User: A loop methionine, with its long, flexible, greasy side chain, stands out at this site on the DUF3710 domain-containing protein from Mycetocola reblochoni. How does this 67-residue minibinder meet it?

Target: MDADDVTDALAPKSDQLTFAHVESGPMEVTLARVEQAKISVSETQLIIHFMEFPGQPLKPGKIISRVIAKVWGKQAREWIGRRMRLYGDPSIKYGGKAVGGVRLSHMSGLEAPRIVEVSAGAGTRARVPLEPLDDPTQPHLSAFAAAASLPELQEAWQAAAAAGVTGNPTVIAAKDKRKDELQEVAEG

Starting binder: SVKEVAKKIIEELKRRGIKDFSPSGIVYKLWQIFAKGLSFEEMLKLSDELEKIKKELEKVKKELQKQ

Expert: That methionine is the target's M51, and the binder surrounds it with W31 from helix 2 and F40, M43, L44 and S47 from helix 3. Further along the same target loop, binder Y28 lies against E52 and F53, binder E51 against P54, and binder S24 and K54 hydrogen-bond to Q56. All structures and binding changes here come from computer prediction, with nothing measured in the lab.

User: Call the best design so far the parent, with every mutation made on the binder. What does F40G/E51D do?

Expert: It ranks far lower, with no reliable pose. In the parent, F40 packs against target M51, I80 and G167 through P169, and its backbone hydrogen-bonds to that of G164. Glycine removes the whole ring, while aspartate shortens the side chain touching target P54. Losing the ring looks costlier, but this pair alone cannot show that.

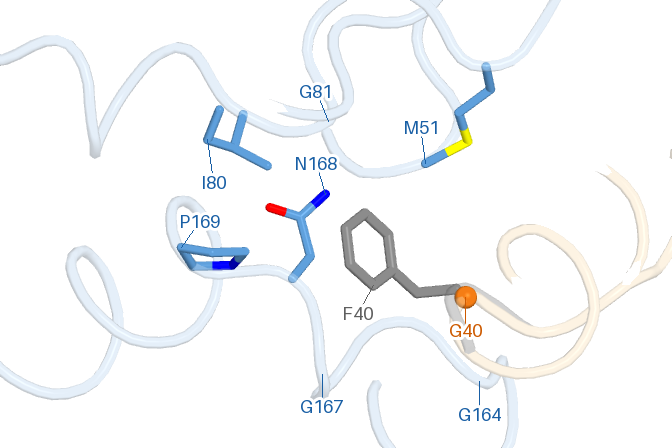
F40G laid onto the parent's pose near target M51, I80 and P169, with the old side chain gray, the new one orange and target residues blue. Throughout, dashed lines are the polar contacts of just the one model drawn; a bond that most other predictions lack is treated as absent in the text.

User: How about W31I/F40M?

Expert: Predicted binding is greatly reduced, and the model finds no convincing complex. Binder W31 normally packs on target M51 and E52 and hydrogen-bonds to E52. Both replacements are hydrophobic, but neither has a broad, flat ring, and isoleucine cannot make that bond. Either mutation could be responsible.

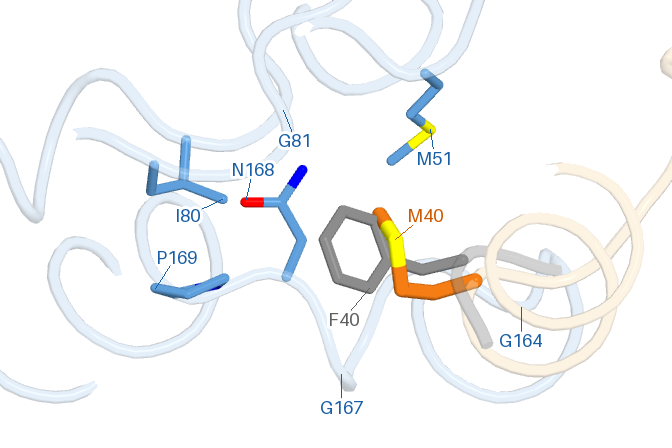
F40M overlaid on the parent's pose, with target M51, I80, N168 and P169.

User: And E51D by itself?

Expert: Predicted binding is essentially unchanged, and the parent stays. Aspartate still touches target P54, although binder M43 loses its contact with target M51. Since the shorter acid is tolerated, F40G is the likely cause of the earlier pair's drop.

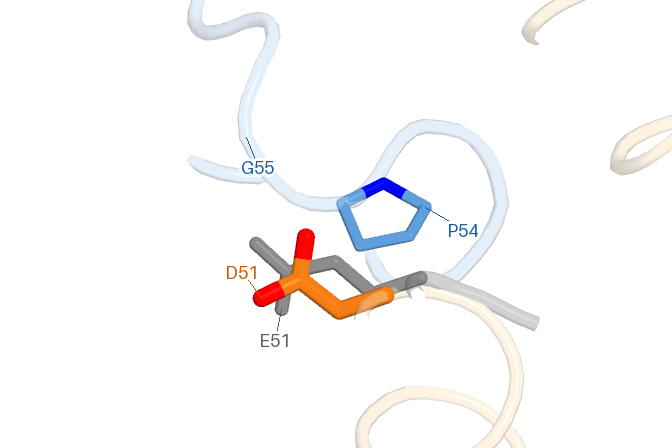
E51D beside target P54 and G55.

User: What happens with S39Q/S47V?

Expert: The variant underperforms badly in silico and has no dependable pose. Binder S39, in the loop before helix 3, rests on target G164, while S47 packs on target M51 and hydrogen-bonds to its backbone. Valine replaces that hydroxyl with branched bulk, and glutamine needs more room than serine. Either could disturb a close fit.

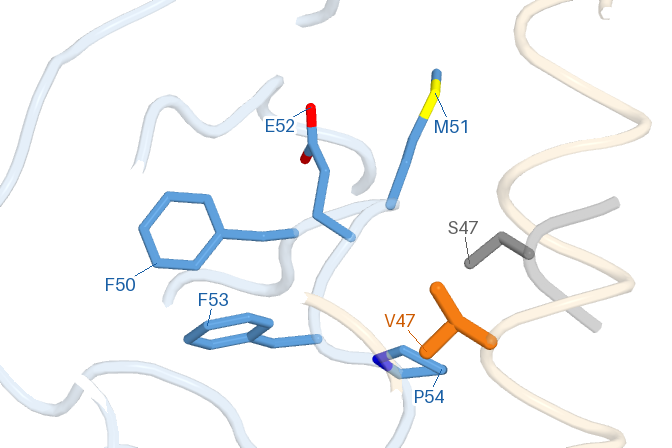
S47V placed on the parent's pose, along target F50 through P54.

User: What about W31K?

Expert: It ranks much lower, and its placement becomes uncertain. Lysine might seem a good partner for the acidic target E52, but tryptophan also covers target M51. A thin, charged chain is probably a poor substitute for that nonpolar surface.

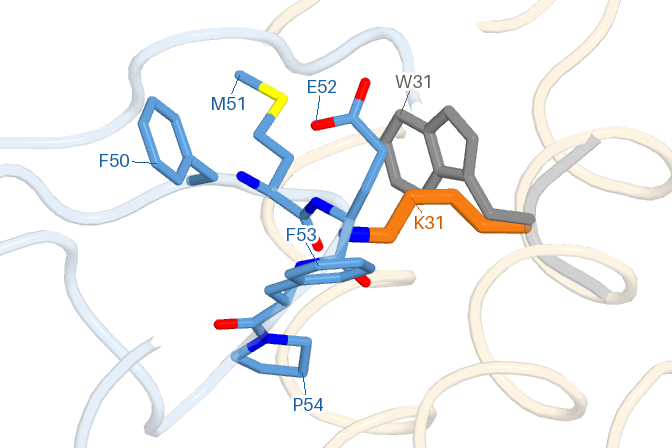
W31K superimposed on the parent's pose near target M51 and E52.

User: And W31R?

Expert: Predicted binding again falls sharply, with no trustworthy pose. Arginine offers a flat group and hydrogen-bond donors, yet it fares like lysine. Together they suggest that the ring's packing against target M51 and E52 matters more than an opposite charge for E52.

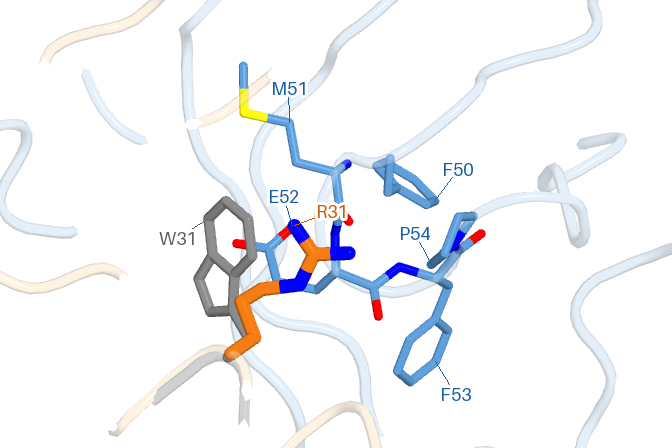
W31R set on the parent's pose, with target M51, E52 and F53.

User: How does F40E/L44G fare?

Expert: It ranks far below the parent, without a well-defined complex. Binder F40 and L44 both pack on target M51. The variant puts a charge in one of those nonpolar positions and empties the other, and glycine may also loosen helix 3. Their separate effects are unknown.

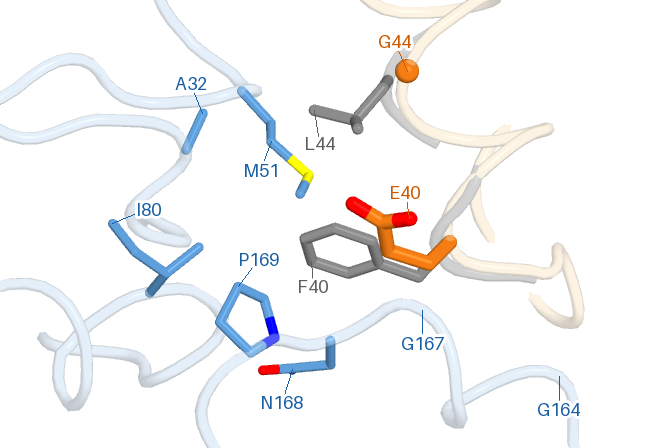
F40E/L44G laid onto the parent's pose around target A32, M51, I80 and P169.

User: What does V27R do?

Expert: Predicted binding is heavily reduced, and no pose is convincing. Binder V27, in helix 2, only grazes target E52 and P54, so lost contacts explain little. The space may be too confined for a long, charged side chain.

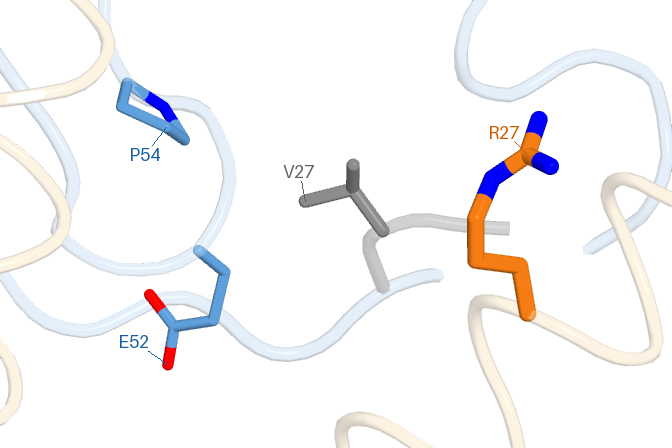
V27R overlaid on the parent's pose beside target E52 and P54.

User: And L50V?

Expert: It underperforms by a wide margin in silico, with no settled pose. Binder L50, in helix 3, merely brushes target P54, which hardly accounts for the result. Valine is shorter and less favorable in helices, so the cost may lie in the binder's own structure.

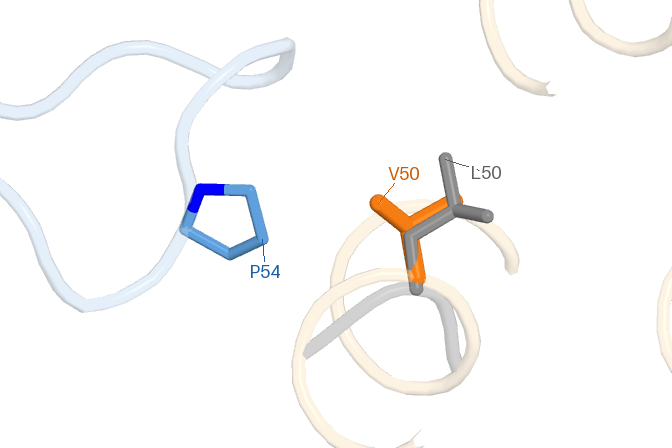
L50V placed on the parent's pose next to target P54.

User: What comes of K54R?

Expert: Predicted binding is improved, and this variant becomes the parent. Like the lysine in helix 3, arginine hydrogen-bonds to the backbone of target P54 and packs on Q56, though the hydrogen bond to Q56 disappears. The contacts do not explain the gain; perhaps the broader tip sits better against the loop.

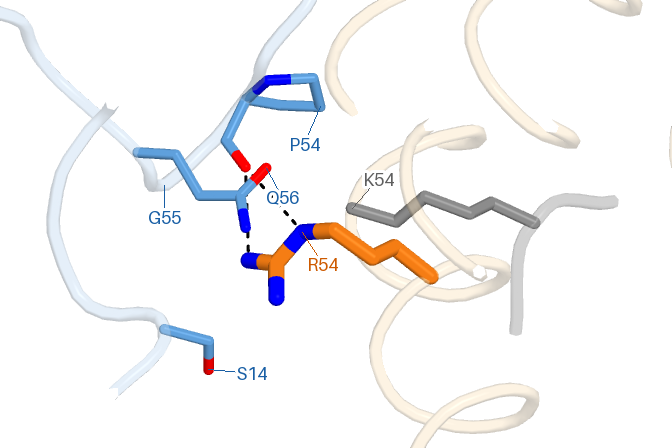
K54R with target S14, P54, G55 and Q56.

User: How about V27F on that parent?

Expert: It ranks lower. Phenylalanine turns the valine's glancing touch into real packing on target E52 and P54. However, binder R54 loses its hold on target P54 and Q56, and binder F40 loses its backbone bond to G164. The ring may prop the surfaces apart, which would fit the arginine result in suggesting limited room here.

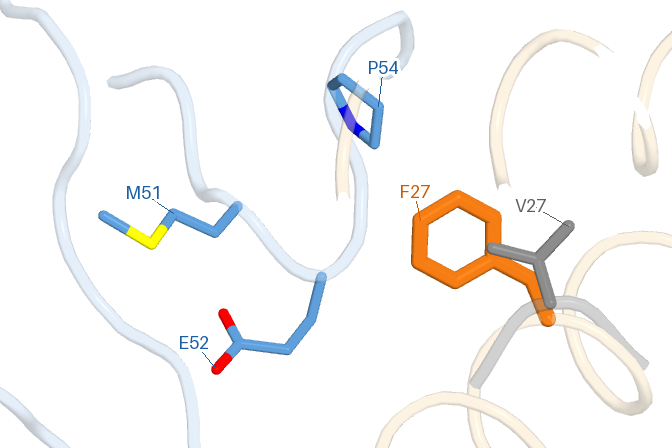
V27F near target M51, E52 and P54.

User: What about F40D?

Expert: Predicted binding drops steeply, leaving no reliable pose. This mutation isolates position 40, where a short acid replaces the ring lying between target M51 and the G167 to P169 stretch. Aspartate probably cannot fill that space and is costly to shield from water.

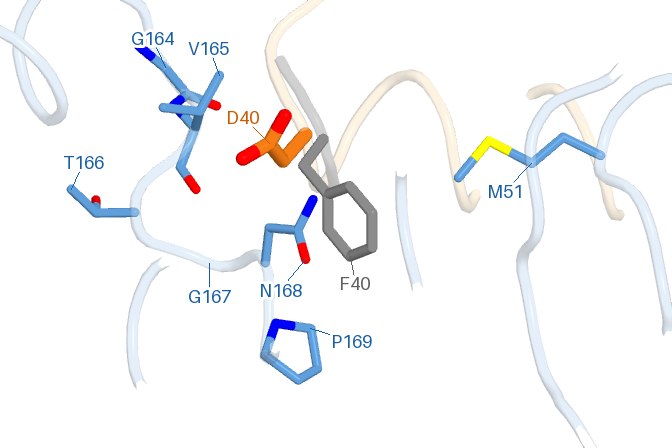
F40D superimposed on the parent's pose, with target M51 and G164 through P169.

User: And S39G/S47D?

Expert: The pair ranks far lower, and the model cannot place it with confidence. Glycine removes the side chain next to target G164. Aspartate brings a negative charge to the backbone of target M51 and, unlike serine, normally cannot donate a side-chain hydrogen bond. Both variants at these serines change them together, so neither position can be singled out.

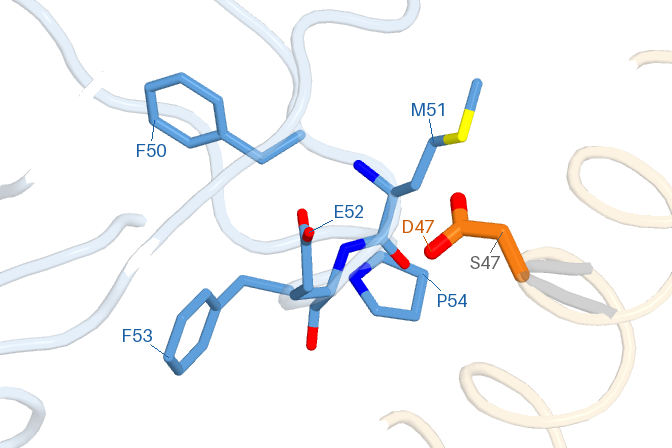
S47D set on the parent's pose along target F50 through P54.

User: How does Y28W/E58F do?

Expert: It underperforms severely in silico, with no credible pose. Binder Y28 packs on target M27, E52 and F53 and hydrogen-bonds to the backbone of target E28. Tryptophan is bulkier and lacks the hydroxyl, which could spoil that fit. Binder E58 only skims target S14 and Q56, but a ring there might also contribute.

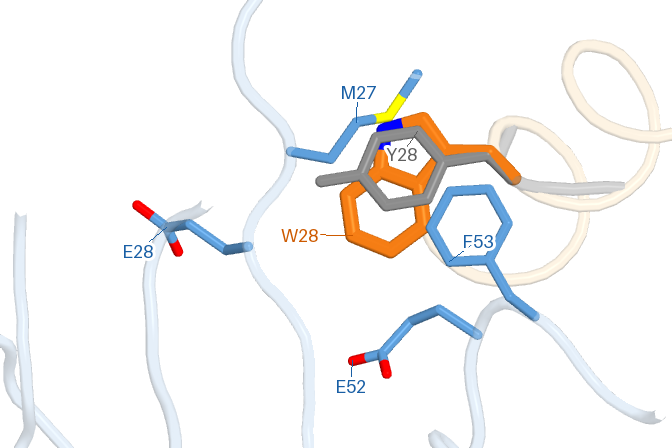
Y28W laid onto the parent's pose among target M27, E28, E52 and F53.

User: What does M43K do?

Expert: It outperforms the parent in silico and is carried forward. Lysine packs on target M51 just as the binder's methionine does, so the contacts give no clear reason. Its carbon chain may preserve the packing while its charged end reaches water.

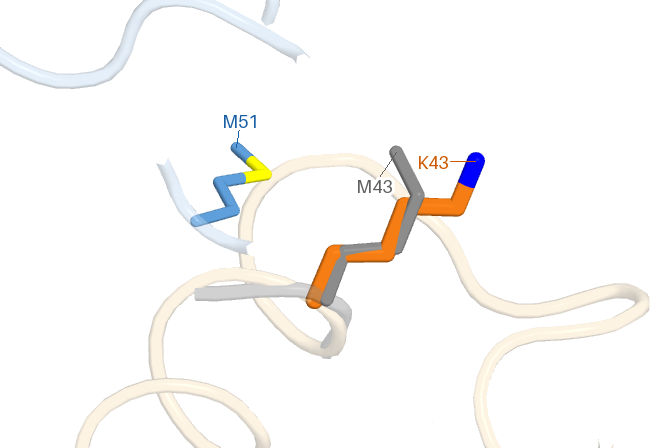
M43K beside target M51.

User: And S24K/R54V?

Expert: Predicted binding is strongly reduced, and the pose shifts. Binder K24 trades the serine's hydrogen bond to target Q56 for packing there, and bonds to the backbones of target S14 and G55. V54 scarcely reaches target P54, giving up the arginine's backbone bond and its packing on Q56. Binder L44 picks up target A32, but Y28 loses target M27 and its bond to E28. The new contacts apparently do not make up for the old ones.

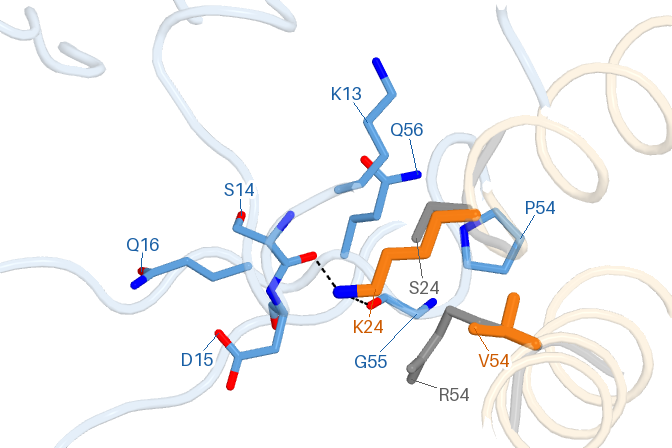
S24K/R54V with the old binder laid onto the new pose, near target S14, P54, G55 and Q56.

User: What about R54Y?

Expert: It ranks much lower. Tyrosine packs on target Q56 and hydrogen-bonds to it, but the bond to the target P54 backbone is gone, and binder S24 loses its own bond to Q56. Lysine and arginine both make that backbone bond, whereas valine and tyrosine do not, suggesting that a long, flexible donor suits this position.

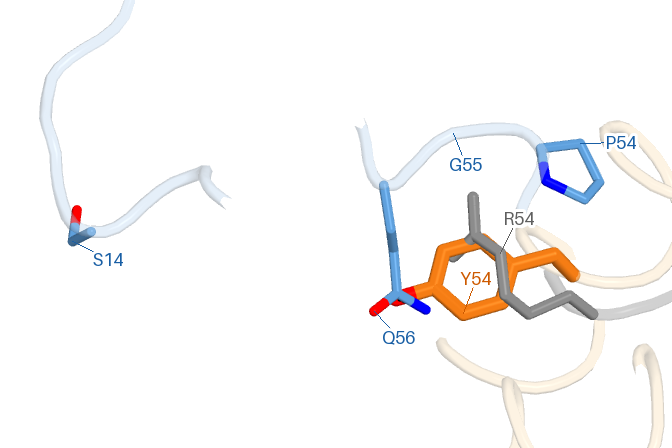
R54Y with target S14, P54, G55 and Q56.

User: How does G25H/E51L fare?

Expert: Predicted binding is improved, and the variant becomes the parent. Binder G25, in helix 2, has no consistent target contact, whereas histidine packs on target H21 and hydrogen-bonds to its backbone. Leucine keeps the glutamate's packing on target P54, with a nonpolar side chain that plausibly suits the proline ring. Either or both may supply the gain.

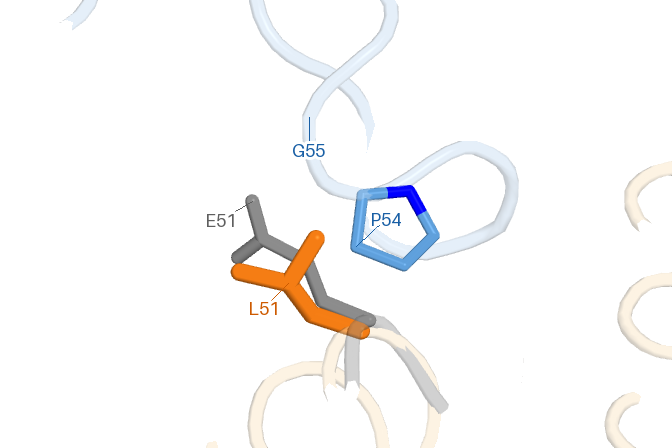
E51L beside target P54 and G55.

User: Which design comes out best overall?

Expert: That one, which carries G25H/M43K/E51L/K54R. It ranks far above the starting binder, and its interface is predicted with confidence.

Final binder: SVKEVAKKIIEELKRRGIKDFSPSHIVYKLWQIFAKGLSFEEKLKLSDELLKIRKELEKVKKELQKQ

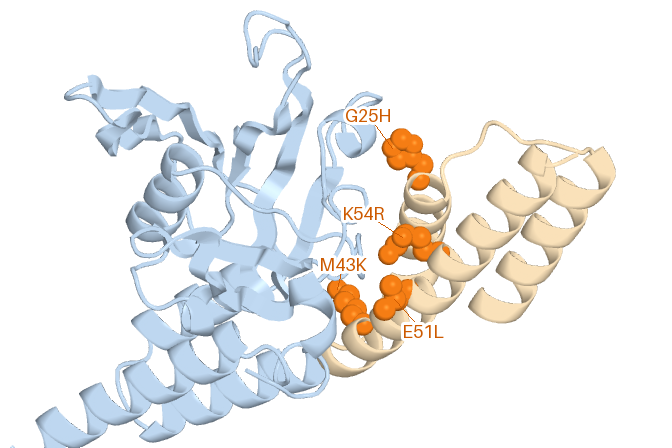
The whole final complex, with the target pale blue, the binder pale orange and the side chains that differ from the start as orange spheres.

User: So what does this target want from a binder?

Expert: The predictions favor a close wrap around the target loop from M51 to Q56. Binder W31 and F40 supply large rings beside target M51, with F40 also reaching G81 and G167 through P169. Their starting hydrogen bonds to target E52 and G164 are absent from the final model, so packing appears to be their main role. Binder K43 and L44 add carbon chains against the methionine, and the small S47 bonds to its backbone.

Along the rest of the site, the favored design has Y28 against target M27, E52 and F53, S24 bonding to target Q56, and the long donor R54 reaching the target P54 backbone. H25 extends the interface to target H21, and L51 covers the proline, though those two are only assessed together.

The predictions argue against charged replacements for W31, removing the ring at 40, bulky side chains at 27, valine at 50 and tyrosine at 54. They also disfavor the variants that alter S24, Y28, S39, L44 or S47, although each of those includes a second mutation.